Side-chain replacements in a nanobody against ribosomal protein eL14

The target is large ribosomal subunit protein eL14, from Boreoeutheria.

Target sequence: MVFRRFVEVGRVAYISFGPHAGKLVAIVDVIDQNRALVDGPCTRVRRQAMPFKCMQLTDFILKFPHSARQKYVRKAWEKADINTKWAATRWAKKIDARERKAKMTDFDRFKVMKAKKMVSFQMYVCI

Starting nanobody, numbered sequentially rather than by an antibody scheme: QVQLVETGGGLVQPGGSLRLSCAASGFTFDDYIMGWARQVPGKGLEWVSYIYTSGKANYQDSVKGRFTISRDNAKSTVYLQMNSLKPEDTAVYYCATDFYYGPSGYTADSWGQGTQVTVSS

Predicted structure:
Amino acid sequence: MVFRRFVEVGRVAYISFGPHAGKLVAIVDVIDQNRALVDGPCTRVRRQAMPFKCMQLTDFILKFPHSARQKYVRKAWEKADINTKWAATRWAKKIDARERKAKMTDFDRFKVMKAKKMVSFQMYVCI
Amino acid sequence: QVQLVETGGGLVQPGGSLRLSCAASGFTFDDYIMGWARQVPGKGLEWVSYIYTSGKANYQDSVKGRFTISRDNAKSTVYLQMNSLKPEDTAVYYCATDFYYGPSGYTADSWGQGTQVTVSS
Repeated sequence: MVFRRFVEVGRVAYISFGPHAGKLVAIVDVIDQNRALVDGPCTRVRRQAMPFKCMQLTDFILKFPHSARQKYVRKAWEKADINTKWAATRWAKKIDARERKAKMTDFDRFKVMKAKKMVSFQMYVCI
Repeated sequence: QVQLVETGGGLVQPGGSLRLSCAASGFTFDDYIMGWARQVPGKGLEWVSYIYTSGKANYQDSVKGRFTISRDNAKSTVYLQMNSLKPEDTAVYYCATDFYYGPSGYTADSWGQGTQVTVSS
């Protein structure tokens, strides 16, 4: 018996590359054999078409009808607490540890400059 | 322009309590996950707590049961009630808006100036 993750409405996916790489989205509809309509209201990915090859499927599935409005996707995501559950996975922890080390170095240098010049924080700041 | 103003920091004895407030302006508060992070001396920036638009709250393990995050959407304000404070809670606490899951886990697009919390006798 082989257990596999399937492309389906409500499936949560990790974006592998592109401007939203590293973020999670929910599949809200299948557009064609190569693309899905995705929405990440709790991860700052606005609803858009995305190639399947840009994403990796997670074990998380949300319940909502196909092409549900963003409000319902957000409600399902928050009810299921996906952000916290994903952060607890071994997969996410390996990614986070690698990226946190790199970003802490950049943040430390940026913080010293901020203290001297009163500039606002940039996107280097992370959890 | 996005503006976050933290208040409520200060010096407190171990076991004491503080309530931090963060007044937000310049964006639609109701649509964003809000959060708190802290810069602990000798360590990097670490997340503390975040709150969904629904009011559902999440906490890092070291503060669970001691800290409570809440939001008042009508006042565009997020709060952090910190009880049973320990010396290791000493840090600069930052309010953050647009708190979301990114490449390194949780991240945020905008931050406040920070408020100092010092726990010592």

All structures and binding outcomes here are computed predictions, and none has been measured.

Trial 1. The replacement Y52→Q alters CDR2 of the starting design, the first parent. The binder's tyrosine lies against target E78, D81 and N83 and hydrogen-bonds to D81. The takeaway for Y52→Q is that predicted binding deteriorates, and the parent stays. The variant cannot be placed reliably on the target. Glutamine can still form hydrogen bonds, so the loss probably reflects the reach and broad surface of the missing ring.

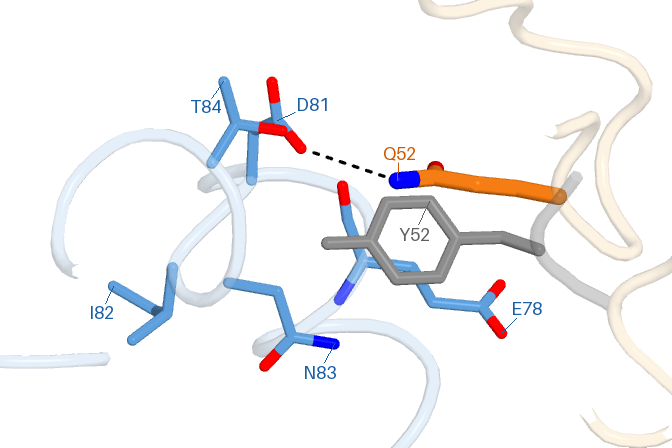
Y52→Q with target E78, D81 and N83; close-ups show the old side chain in gray, the new one in orange and target residues in blue. In every panel, a dashed line is a polar contact in that particular model; only those that persist from model to model count as bonds in the text.

Trial 2. G102→A adds a methyl group to a CDR3 glycine that only grazes target G22. Set against the parent, the variant is predicted to bind more weakly, and the glycine is kept. No dependable bound arrangement emerges. The loop may need a backbone shape that favors glycine, or may lack room for a side chain.

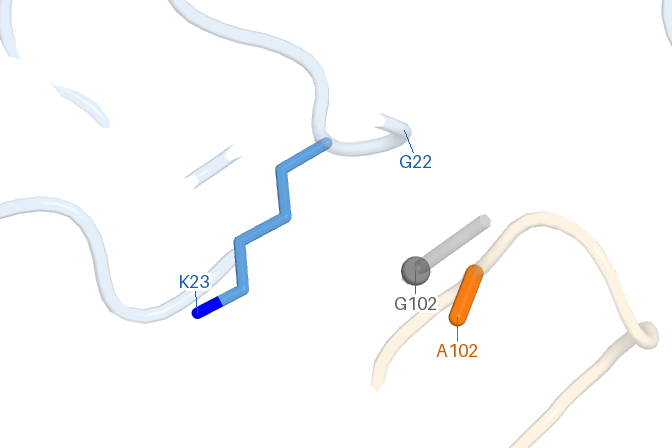
G102→A with target G22 and K23.

Trial 3. T53→K replaces a CDR2 threonine that hydrogen-bonds to target E78 through both backbone and side chain. If this replacement were made, binding would probably be compromised, so it is set aside. The variant's contacts are uncertain. Although lysine complements glutamate in charge, a short polar group at the proper distance seems to suit this site better than a long, flexible cation.

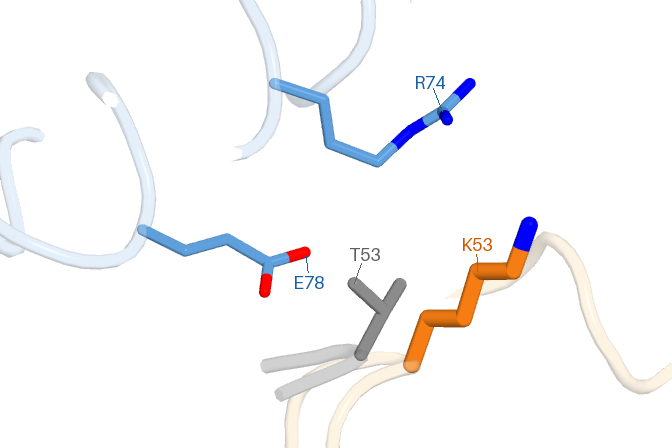
T53→K with target R74 and E78.

Trial 4. Y52→K + K56→N + G105→M + T107→Q changes two binder loops. In CDR2, Y52 covers target E78, D81 and N83, while K56 rests on target D81 and hydrogen-bonds to the backbone of K79. In CDR3, G105 brushes target D96 and T107 has no lasting partner. With these replacements, the binder is expected to grip the target less well, and none is kept. The modelled complex is too uncertain to interpret. Losing the tyrosine is a plausible cause, given trial 1, but the four effects cannot be separated.

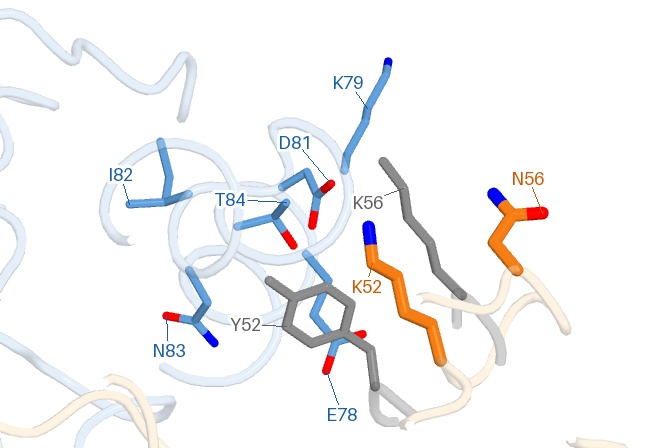
Y52→K + K56→N with target E78, K79, D81 and N83.

Trial 5. A108→G removes the methyl group of a CDR3 alanine that makes no persistent contact with the target. In the presence of A108→G, predicted binding appears essentially unaffected, and the parent is retained. Glycine finds no partner either, which suggests that the methyl group contributes little to recognition.

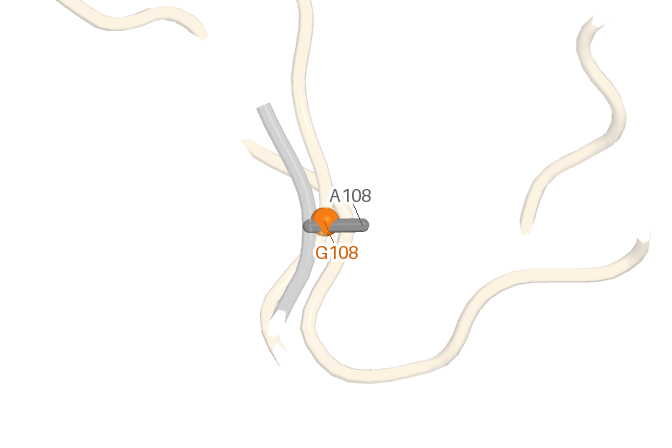
A108→G, with no target residue near enough to be drawn.

Trial 6. I33→P + N58→Y + G102→Y + T107→L involves all three CDRs. Binder I33 leans on target C42, N58 hydrogen-bonds to target T84, G102 skims target G22, and T107 has no regular contact. The predicted result is that binding deteriorates, leaving the starting design as parent. The variant has no well-defined position on the target. Proline could distort CDR1, and either tyrosine could crowd the interface, but no single replacement can be blamed.

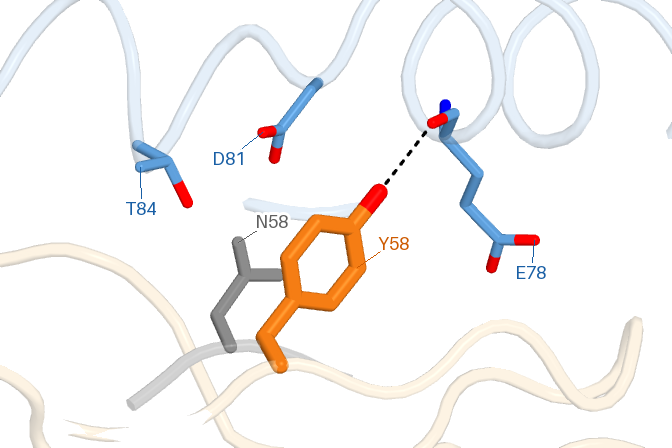
N58→Y with target E78, D81 and T84.

Trial 7. P103→R replaces a CDR3 proline that sits against target G22. Compared with the parent, the variant is predicted to bind more tightly, and it becomes the new parent. The arginine lies along target A21, G22, I95 and E99, forms a salt bridge with E99, and hydrogen-bonds to Y14 and the backbone of S16. Its own backbone bonds to that of target D96. The binder also shifts: Y50 meets target N83, Y52 bonds to that residue's backbone, and Y101 reaches target A92, while Y100 leaves target R44. Arginine probably suits the site because its long stem and polar tip span a surface that proline cannot reach.

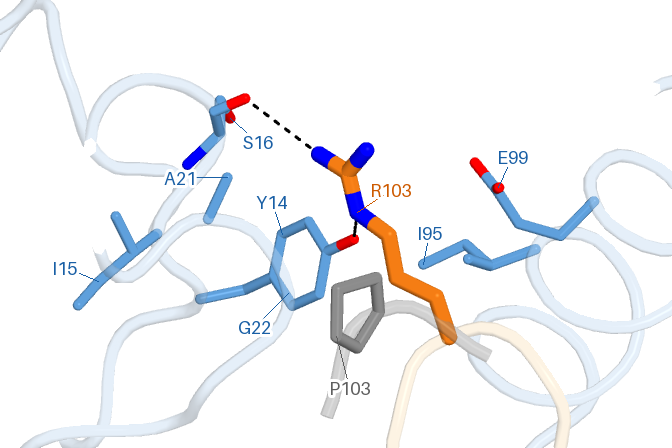
P103→R with target Y14, S16, A21, G22, I95 and E99.

Trial 8. D31→E + I33→V + F99→M + D109→E changes CDR1 and CDR3. Binder D31 forms a salt bridge with target R74, I33 touches target C42, F99 grazes target N83, and D109 has no stable partner. With these replacements, the binder is predicted to grip the target better, and all four pass into the parent. E31 lies against target R74 and bonds through its backbone to target R44, while V33 and M99 keep their predecessors' contacts. E109 forms a salt bridge with target K23 and rests on R44, and binder Y101 gains contact with target D96. Glutamate's extra methylene plausibly brings the charge at 109 within reach of the basic residues, though this trial alone cannot assign credit.

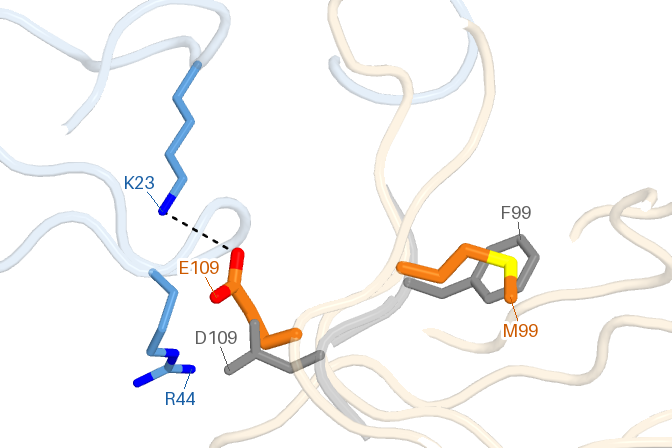
D109→E + F99→M with target K23 and R44.

Trial 9. E109→Q neutralizes the CDR3 side chain that pairs with target K23 and rests on R44. In the presence of E109→Q, modelled binding appears diminished, so the glutamate stays. Glutamine loses the salt bridge and only brushes target R44, and binder T53 no longer presses against target E78. New contacts, from framework L45 and Y94 to target F107 and from binder T107 to target D106, do not compensate. Since the two side chains are similar in size, charge is probably what matters here.

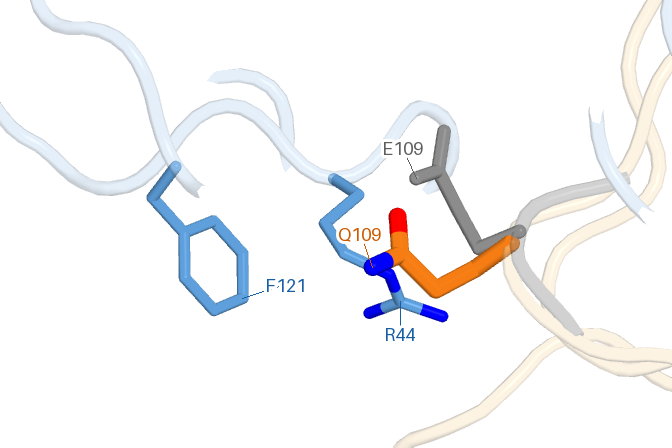
E109→Q with target R44 and F121, the old binder superimposed on the new pose.

Trial 10. T53→N replaces the CDR2 threonine that fits against target E78 and bonds to it through backbone and hydroxyl. The takeaway for T53→N is that computed binding deteriorates, and the parent is unchanged. Asparagine keeps the backbone bond and touches target R74, but loses the side-chain bond and close fit to E78. Together with trial 3, this suggests that the placement of threonine's hydroxyl matters more than the mere presence of a hydrogen-bond donor.

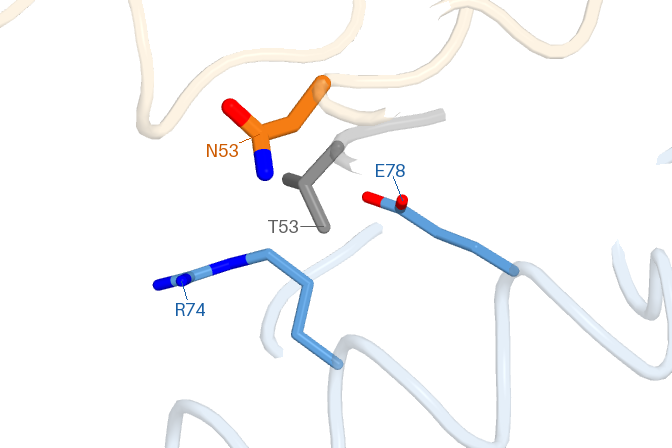
T53→N with target R74 and E78.

Trial 11. R103→P restores the original CDR3 proline. In the current parent, the arginine lies along target A21, G22, I95 and E99 and hydrogen-bonds to Y14 and the backbones of S16 and D96. Against this parent, the variant is predicted to bind more weakly, and arginine is retained. Proline preserves only the contact with target G22 and the backbone bond to D96. This parent lacks the salt bridge to target E99, so arginine's advantage probably rests on its reach and hydrogen bonding.

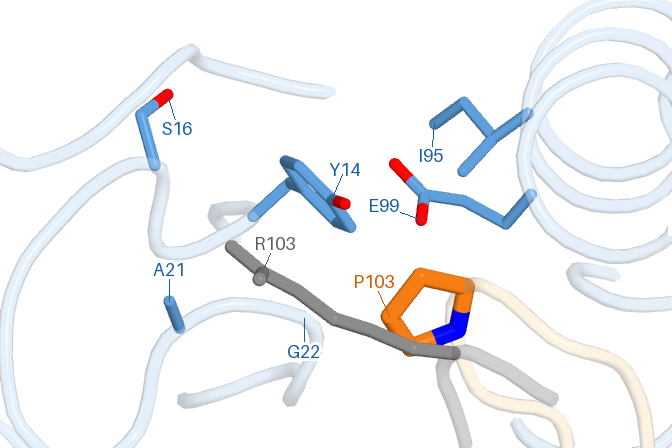
R103→P with target Y14, S16, A21, G22, I95 and E99.

Trial 12. E31→D reverses one replacement from trial 8, shortening a CDR1 residue that lies against target R74 and bonds through its backbone to target R44. If E31→D were made, binding would probably be compromised, so glutamate remains. Aspartate keeps both interactions and even adds a salt bridge with R74. The comparison supports glutamate at this position, but the contacts do not explain why.

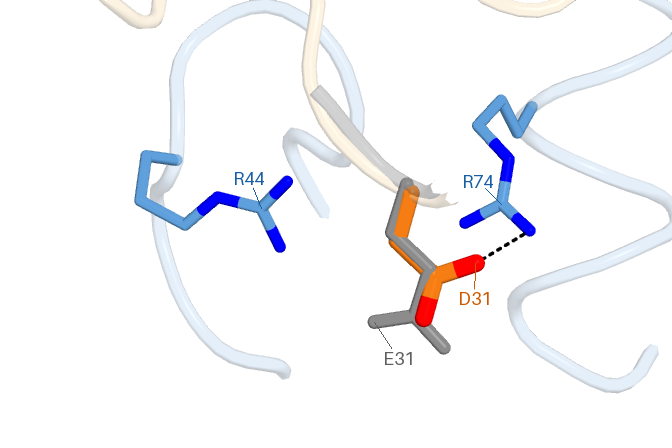
E31→D with target R44 and R74.

Trial 13. R103→S puts a small polar residue in place of the CDR3 arginine that bridges target Y14, S16, A21 and G22 to the helix bearing I95, D96 and E99. With R103→S, the binder is predicted to grip the target far worse, and the parent stands. Serine makes only glancing contacts, and even the backbone bond to target D96 disappears. It seems too short to span the site. Proline may have cost less because its rigid ring helps hold the loop in position for that bond.

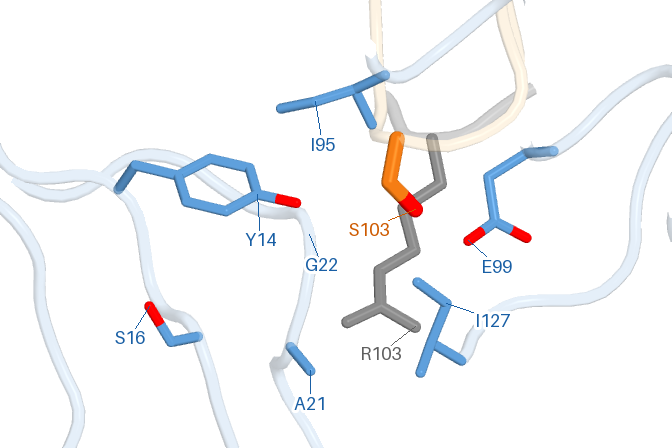
R103→S with target Y14, S16, A21, G22, I95 and E99.

Trial 14. N58→D puts a negative charge on a CDR2 residue that, in this parent, hydrogen-bonds to target D81 and T84. In the presence of N58→D, predicted binding appears greatly diminished, and asparagine is kept. No trustworthy complex is obtained. Aspartate has nearly the same shape but lacks the amide donor, so lost hydrogen bonding and repulsion from target D81 are the likely causes.

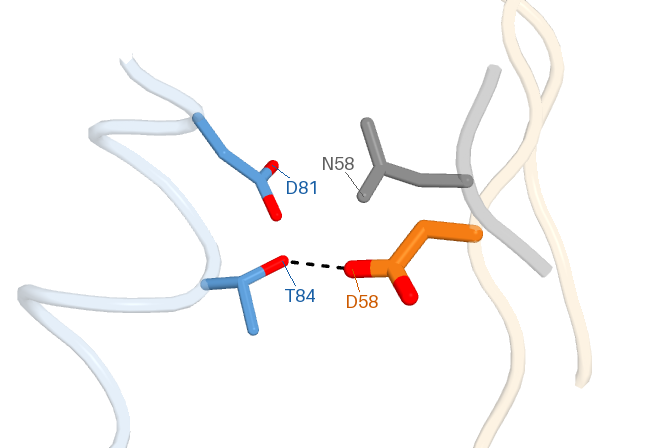
N58→D with target D81 and T84.

Trial 15. D98→G removes a CDR3 side chain that lies against target R44 and forms a salt bridge with it. The predicted result is that binding improves, and the replacement is carried forward. Glycine hardly meets R44, and the binder shifts. Its E109 trades the salt bridge with target K23 for one with R44, its K56 regains a bond to the backbone of target K79, and its R103 loses the bond to target S16. Glycine may let the loop settle more comfortably while E109 takes over the charge pairing, although the contacts alone do not establish the cause.

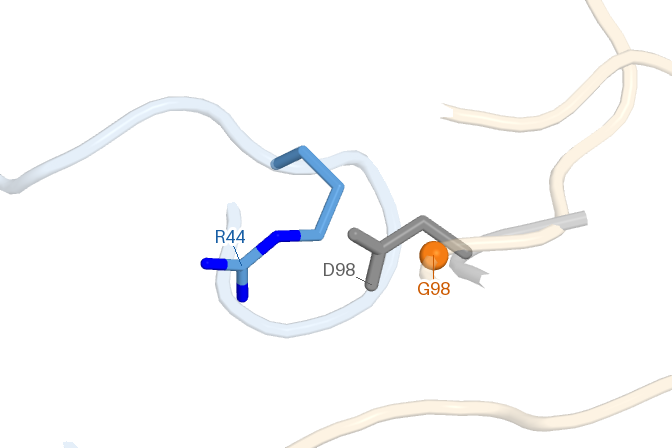
D98→G with target R44.

The best design is the variant from trial 15, which carries D31→E + I33→V + D98→G + F99→M + P103→R + D109→E. It is predicted to bind far better than the starting design, and its interface is modelled with confidence.

Final sequence: QVQLVETGGGLVQPGGSLRLSCAASGFTFDEYVMGWARQVPGKGLEWVSYIYTSGKANYQDSVKGRFTISRDNAKSTVYLQMNSLKPEDTAVYYCATGMYYGRSGYTAESWGQGTQVTVSS

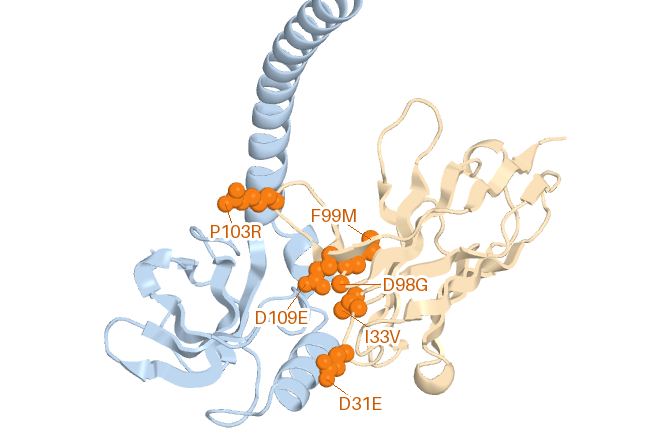
The whole final complex, with the target in pale blue, the binder in pale orange and side chains that differ from the start as orange spheres.

The predictions favor a binder whose CDR2 offers well-placed hydrogen-bonding groups to the target stretch from E78 to T84. That means tyrosine at 52, threonine at 53 and a neutral amide at 58, supported in the model by binder Y50, S54 and K56. In CDR3 they favor arginine at 103, long enough to span target A21, G22, I95 and E99, with glycine beside it at 102. Binder Y100 and Y101 add aromatic contact, though neither is varied. Near the target's basic residues, the preferred arrangement is glutamate at 31 against R74, and glutamate at 109 against R44 together with glycine at 98.

The predictions disfavor, above all, an acid at binder position 58 and serine at 103. They also count against losing the ring at 52, lengthening the side chain at 53, shortening it at 31 or neutralizing it at 109. A salt bridge alone is an unreliable guide against this target, since the aspartates at binder positions 31 and 98 both form one and both are predicted to be better replaced.